# Fitting a minibinder to a polar face of ribosomal protein eS6

A surface rich in serine, threonine, glycine and charged residues is hard to grip. Nonpolar patches are scarce, and every hydrogen bond a binder offers must compete with water. That is the problem at this strand-and-loop site on archaeal eS6, a protein of the small ribosomal subunit. All structures and binding outcomes here are computed predictions, not laboratory measurements.

Target sequence: MPEFKLVISNPENGETYQKEISGNEGNELIGKKIGENIQGETLGLTGYQLTITGGSDSDGIPMRKDIQGPARKKVLVSGGQGFNPTRDGERKRKTVRGSQVSEEITQINMKVSQKGDKDLQELLTPETEAE

Starting binder, a helical design of 86 residues: GELTEEKLEKIIAEVKDPRVRELLEYAKKDFFKNPGAVMEMLANELDDDDYFEVRRLFKKNGVEPPLPGNNELAEELLKRVKRLMQ

Computed backbone of the complex, before any changes:
């Protein structure tokens, strides 16, 4: 039974929104990868199209789109303009997750790729009686 | 608990590497606006030892550390911080 916290960014206004999903809605995201488009109807966000941009597991290990599969991996990366000293020629070790969503993911980051008719805040508001 | 300015300042002061402390000082306001983006920046730029030290210091001070997210804002934040640290 997967449970995910969705963090959805709207690039038009810079706002972010949160939605928790589980059960069948959560199952629809299992196996999806960074870069994939999600129809908003599967998440109760009718009219919207969303793109998976990343995610994290409960330990704060981020997903990377260039790593296949769902598992954690330790990768060697070249030091960029680093804030830590590195020895000459030594690469940094980092722990990352693969690009594929699994039950071990806690948070999925998405962006709005196509806006629907209703404001996203209205779709996420739990109390709506009429109108 | 909730992150406060007082708790964040204490967390930053407890980080052992002074360059990591400086990075956090430049990103301090962004923790309250876009905490996931700051954590994503840290996860991308720090090695495992420093990154997980920061996460442990959040917990030590009673704050659940934010999960990384919003890679685009994290990249923008990094560019800004690098210019300021010049």
């Amino acid at each position: 039974m997967p449970e995910f916290k969705l963090v959805i960014s709207n690039p038009e206004n810079g706002e972010t929104y949160q939605k928790e999903i589980s059960g069948n809605e959560g199952n629809e995201l299992i196996g999806k990868k960074i870069g994939e488009n999600i129809q908003g109807e599967t998440l109760g966000l009718t009219g919207y199209q969303l793109t998976i941009t990343g995610g994290s597991d409960s330990d704060g290990i981020p997903m990377r789109k260039d790593i296949q599969g769902p598992a954690r991996k330790k990768v060697l990366v070249s030091g960029g303009q680093g804030f830590n000293p590195t020895r000459d020629g030594e690469r940094k070790r980092k722990t990352v997750r693969g690009s594929q969503v699994s039950e071990e993911i806690t948070q999925i980051n998405m962006k709005v790729s196509q806006k629907g008719d209703k404001d996203l805040q209205e779709l996420l508001t739990p109390e709506t009686e009429a109108e | 608990g909730e992150l406060t300015e007082e708790k964040l300042e204490k967390i930053i002061a407890e980080v052992k590497d002074p360059r990591v402390r400086e990075l956090l000082e430049y990103a301090k306001k962004d923790f309250f606006k876009n905490p996931g983006a700051v954590m994503e920046m840290l996860a991308n730029e720090l090695d495992d030892d420093d990154y997980f030290e920061v996460r442990r210091l959040f917990k030590k001070n009673g704050v659940e550390p934010p999960l990384p997210g919003n890679n685009e804002l994290a990249e923008e934040l990094l560019k800004r911080v690098k210019r300021l640290m010049q």

Residues belong to the binder unless labelled as the target's. Each variant is built on and compared with the current lead, initially the starting design.

## 1. D47L and L67E

With D47L and L67E, predicted binding is weaker. Loop residue L67 rests against target S56, T106 and Q107, whereas glutamate keeps only the last, and neighbouring P68 loses its backbone hydrogen bond to target S56. The gains, including L47 meeting target K92, apparently do not compensate.

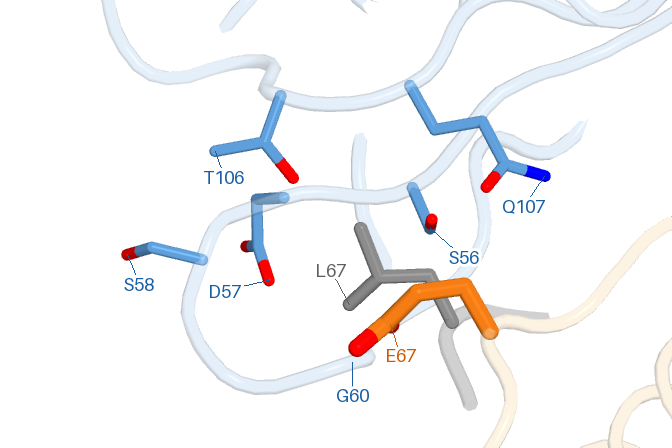
L67E near target S56, T106 and Q107, with the old side chain gray, the new one orange and target residues blue. These views use one predicted model apiece and draw its polar contacts as dashes; only those that persist from model to model count as bonds in the text.

## 2. R55E and L67P

Swapping in R55E and L67P makes predicted affinity fall sharply, and no reliable bound arrangement emerges. R55, in helix 4, donates a hydrogen bond to the backbone of target D59, which a glutamate side chain cannot do. Proline may also distort the loop.

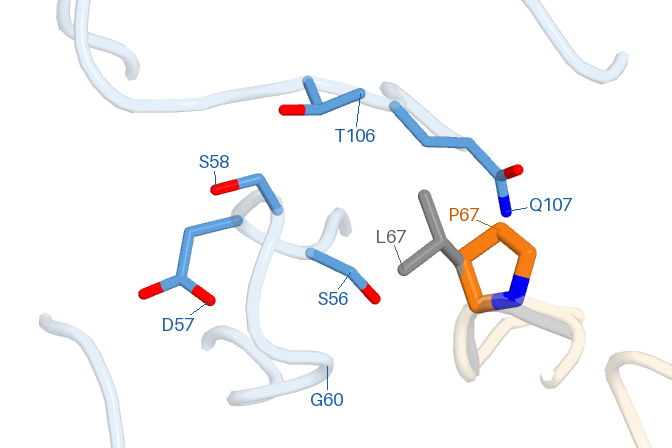
L67P laid onto the earlier design's pose, near target S56, T106 and Q107.

## 3. E45D and L67A

The variant carrying E45D and L67A is expected to be a weaker binder. Both swaps shorten side chains: position 45 in helix 3 nearly loses target F83, and alanine only grazes target S56 and Q107. The P68 backbone also loses its bond to target Q107.

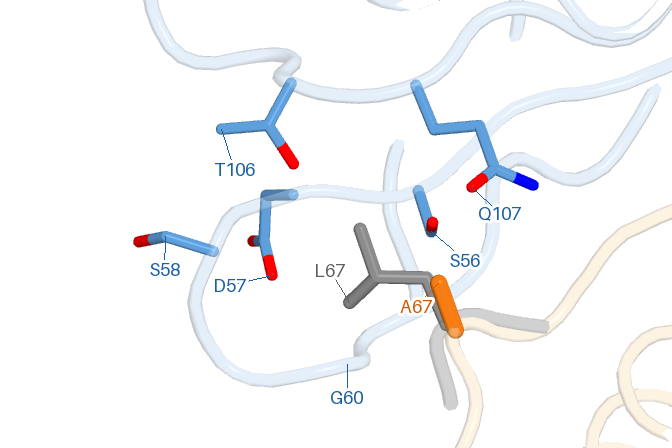
L67A beside target S56, T106 and Q107.

## 4. E45D and D48W

Pairing E45D with D48W lowers predicted affinity. D48, in helix 4, hydrogen-bonds to both backbone and side chain of target T95. Tryptophan keeps only the backbone bond, and the binder shifts, perhaps to accommodate the ring. Position 45 again gives up its packing against target F83.

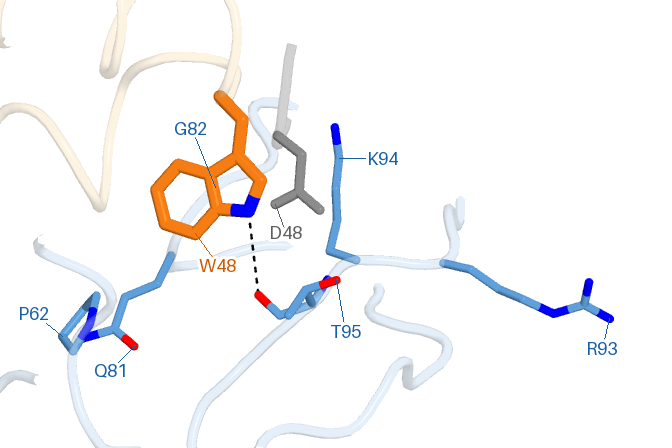
D48W with target R93, K94 and T95.

## 5. N44D and Y51F

After N44D and Y51F, predicted binding is weaker. D44 gains a salt bridge to target R64, but phenylalanine lacks the hydroxyl through which Y51, in helix 4, bonds to the backbone of target G60. That bond may be worth more than the added contacts.

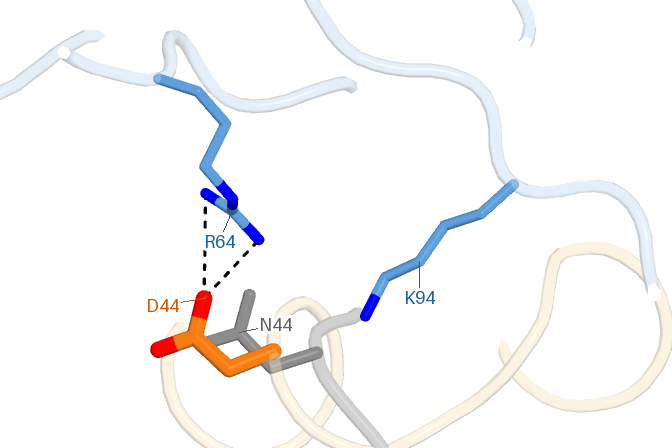
N44D with target R64 and K94.

## 6. N44D and F52L

Combining N44D with F52L gives much lower predicted affinity. Position 44 keeps its backbone bond to target K94. F52 in helix 4 lies against target I61, which leucine hardly reaches, suggesting that the larger ring covers this nonpolar patch better.

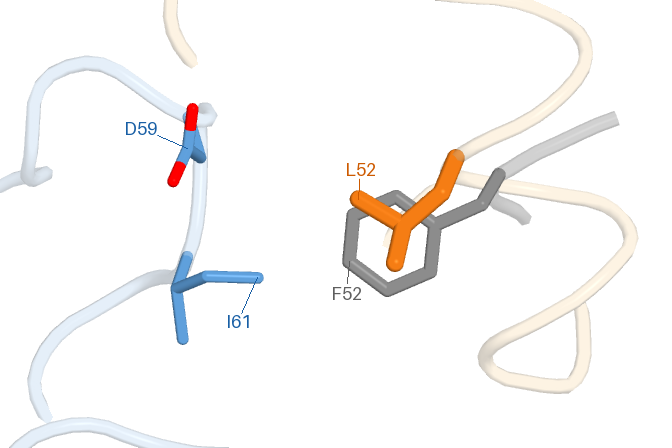
F52L facing target D59 and I61.

## 7. A43Y and N70D

With A43Y and N70D, predicted affinity rises. In helix 3, alanine contacts only target P62, while tyrosine also reaches target G82 and K94 and hydrogen-bonds to the backbone of target T95. The binder shifts, the Y43 backbone bonds to target K94, and N44 switches from that lysine to target G82.

Loop position 70 stays marginal, so tyrosine is the likelier contributor, though it is not tested alone. Both swaps carry forward into the current lead.

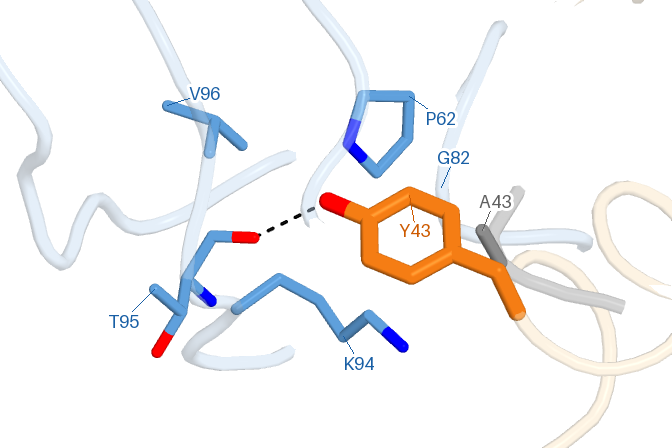
A43Y among target P62, G82, K94 and T95.

## 8. L67V and G69Y

L67V together with G69Y makes predicted binding far weaker. There is no dependable docked structure to explain why. Valine branches closer to the backbone than leucine and tyrosine is much bulkier than glycine, so either could disturb this loop.

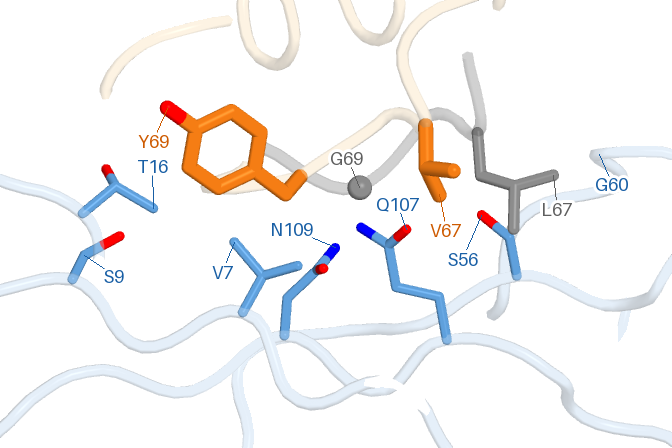
L67V and G69Y near target V7, S56, Q107 and N109.

## 9. Y43M and N44L

For Y43M with N44L, predicted affinity falls steeply, and the binder cannot be placed with confidence. The original side chains hydrogen-bond to the target backbone at T95 and G82, respectively. Their nonpolar replacements are poorly equipped for that, a plausible cause.

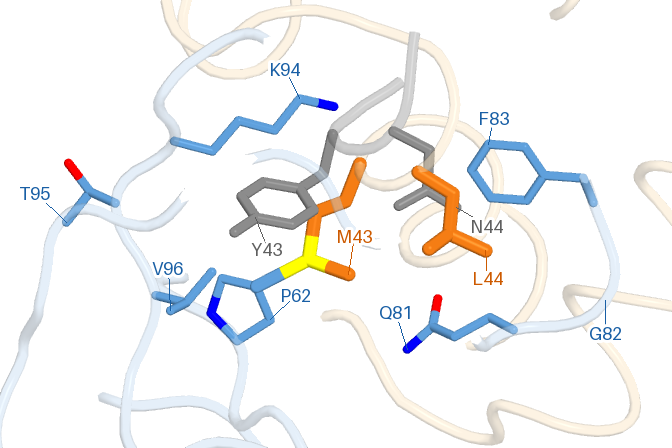
Y43M and N44L beside target P62, G82, K94 and T95.

## 10. Y51A and P68D

A design with Y51A and P68D is expected to be a much weaker binder, and its placement is uncertain. Alanine removes the ring and hydroxyl that engage target G60. Aspartate puts a charge where proline nestles against target S56, G60 and P62, and may loosen the loop.

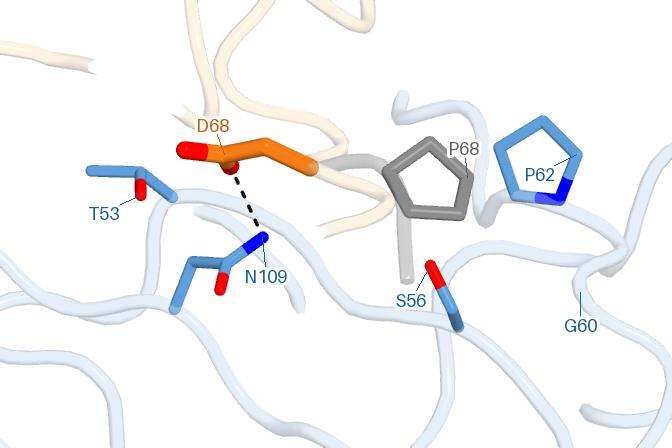
P68D near target S56, G60 and P62.

## 11. N44S and L67H

N44S plus L67H yields lower predicted affinity. Histidine retains leucine's packing partners and adds hydrogen bonds to target S56 and D57. However, serine lets go of target G82, and P68 loses its backbone bonds to target S56 and Q107. New bonds must be weighed against those lost nearby.

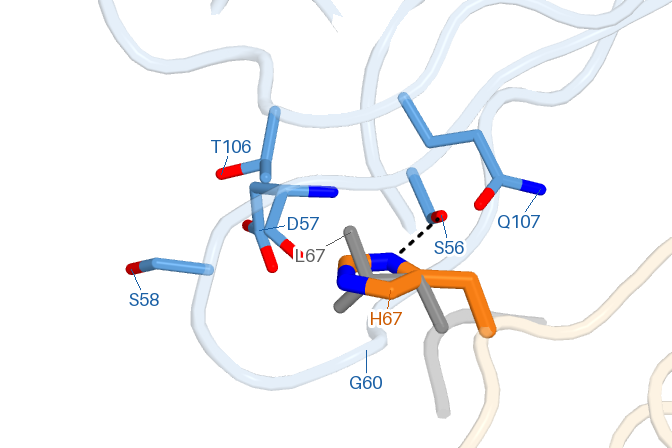
L67H with target S56, D57, T106 and Q107.

## 12. F52M and L67T

With F52M and L67T, predicted binding is much weaker, and no trustworthy complex results. Flexible methionine replaces the ring on target I61, while threonine is shorter and more polar than leucine. Poorer packing at either place could be responsible.

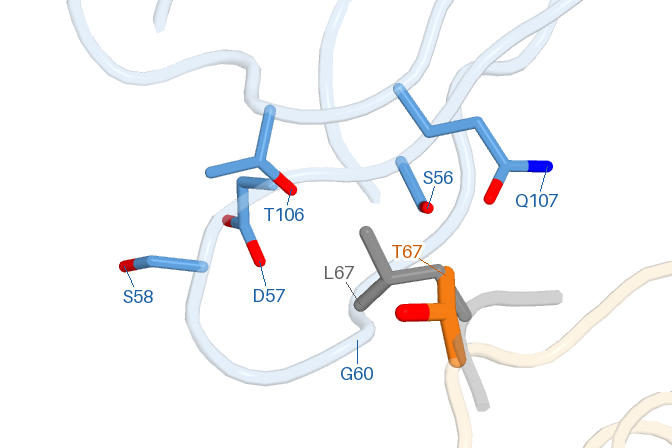
L67T beside target S56, T106 and Q107.

## 13. G69Y and L78Q

After G69Y and L78Q, predicted binding is stronger. Glycine merely brushes the target, whereas tyrosine lies against target V7 and N109, plausibly outweighing the loop's reduced contact with target S56. Position 78, in helix 5, goes from faint contact to none that persists.

Both swaps join the current lead. Since Y69 fits here, suspicion in variant 8 moves toward L67V or that particular pairing.

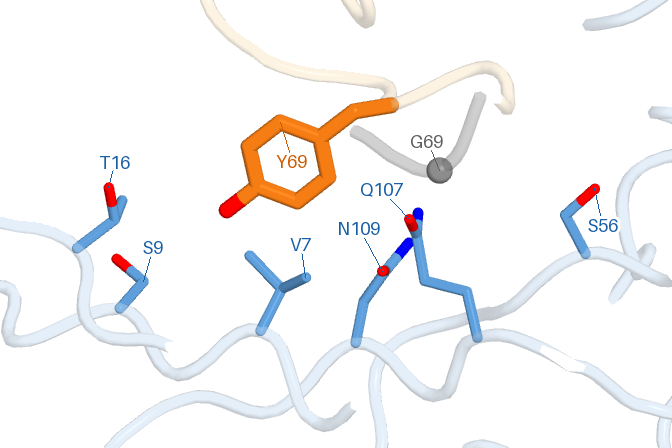
G69Y with target V7 and N109.

## 14. E45Q and L67A

E45Q and L67A leave predicted affinity about unchanged. Alanine keeps target Q107 but loses target S58 and T106, while the binder shifts and Q45 forms a backbone-to-backbone bond with target F83. Gain and loss may cancel, or Y69 may make leucine less necessary. The current lead stays.

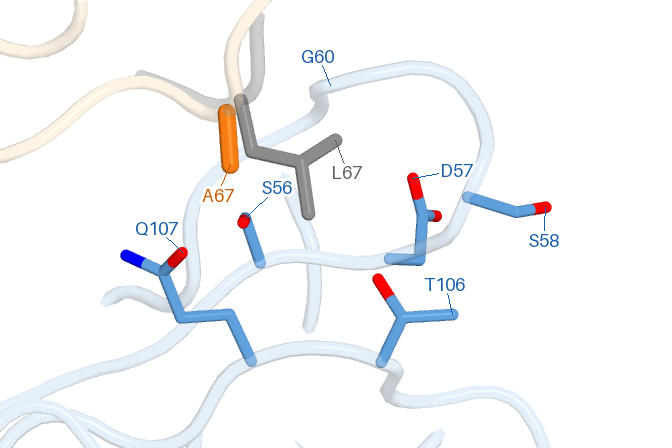
L67A near target S58, T106 and Q107.

## 15. L46K and L67K

Introducing L46K and L67K sends predicted affinity far lower. The contacts do not readily explain so large a drop: loop residue 46 keeps its backbone bond to target K94, and K67 still packs, although it loses target T106 and Y51 no longer rests on target G60.

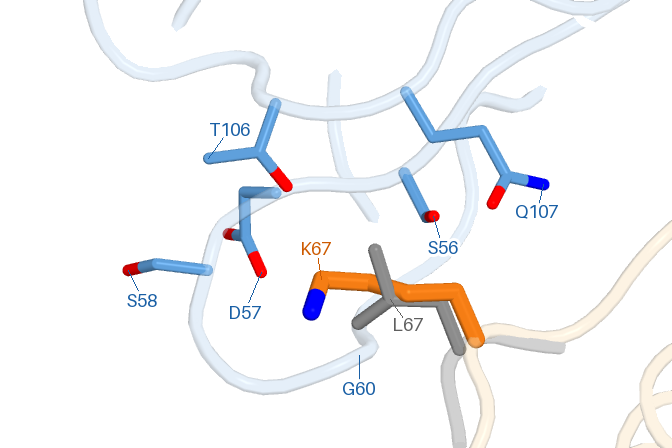
L67K among target S56, S58 and Q107.

## 16. D48T and P68A

The D48T and P68A variant is expected to be a far weaker binder, with no convincing bound position. Threonine cannot keep the salt bridge that D48 now makes with target K94. Alanine removes the proline ring lying against target S56, G60 and P62. Either loss could matter.

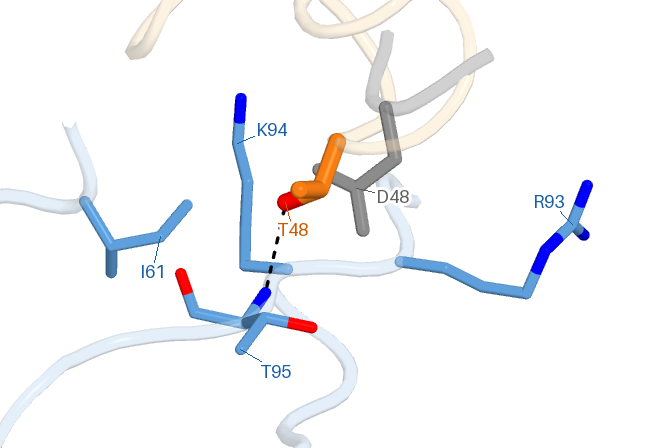
D48T beside target R93, K94 and T95.

## 17. Y43A and N44D

With Y43A and N44D, predicted affinity falls a long way. Alanine still touches target P62 but loses tyrosine's packing against target K94 and its bond to target T95. The binder shifts and the D48 salt bridge breaks. This supports a role for Y43, though N44D may contribute.

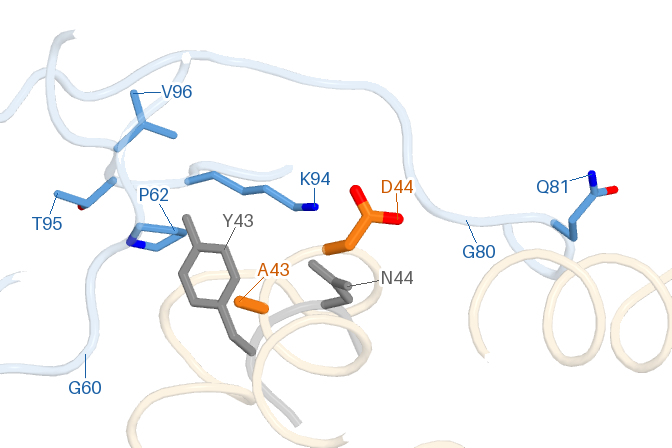
Y43A and N44D with target P62, K94 and T95.

## 18. N44M and Q78L

N44M with Q78L makes predicted binding weaker. Neither position grips the target before or after, so the effect may be indirect: the binder moves, and D48 again loses its salt bridge to target K94.

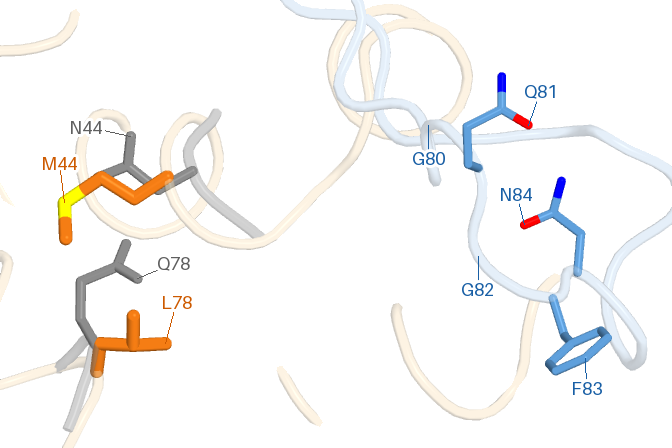
N44M and Q78L shown with target Q81, G82, F83 and N84.

## What this target wants from a binder

The best design is variant 13, carrying A43Y, G69Y, N70D and L78Q. Its predicted binding is far stronger than the starting design's, and its interface is modelled with confidence.

Final sequence: GELTEEKLEKIIAEVKDPRVRELLEYAKKDFFKNPGAVMEMLYNELDDDDYFEVRRLFKKNGVEPPLPYDNELAEELQKRVKRLMQ

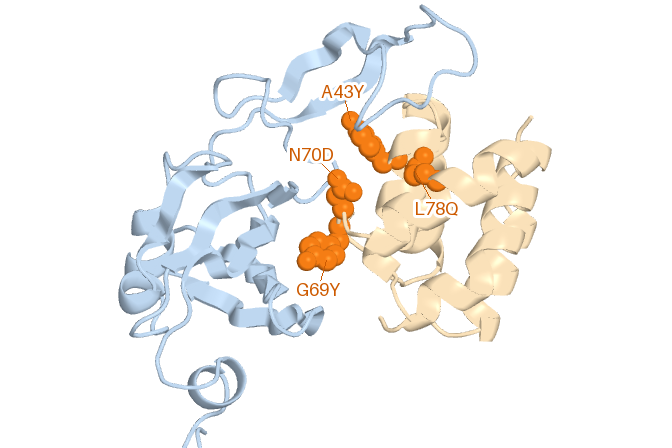
The final complex, with the target pale blue, the binder pale orange and side chains that differ from the start as orange spheres.

The predictions favor side chains that both cover surface and hydrogen-bond to the target's backbone. Y43 lies against target P62 and K94 while bonding to target T95, Y51 engages target G60, and R55 engages target D59. A compact acid at 48 pairs with target K94 and bonds to target T95, beside a backbone link from L46 to the same lysine.

For packing, they favor phenylalanine at 52 over target I61, and a loop presenting leucine at 67 to target T106 and Q107, proline at 68 to target G60 and P62, and tyrosine at 69 to target V7 and N109.

Because the swaps come in pairs, each preference is an inference. Taken together, the predictions argue against charge or proline at 67, against trimming the aromatics at 43, 51 and 52, and against replacing D48 or P68. They also favor keeping N44, since every variant that changes it has lower predicted affinity.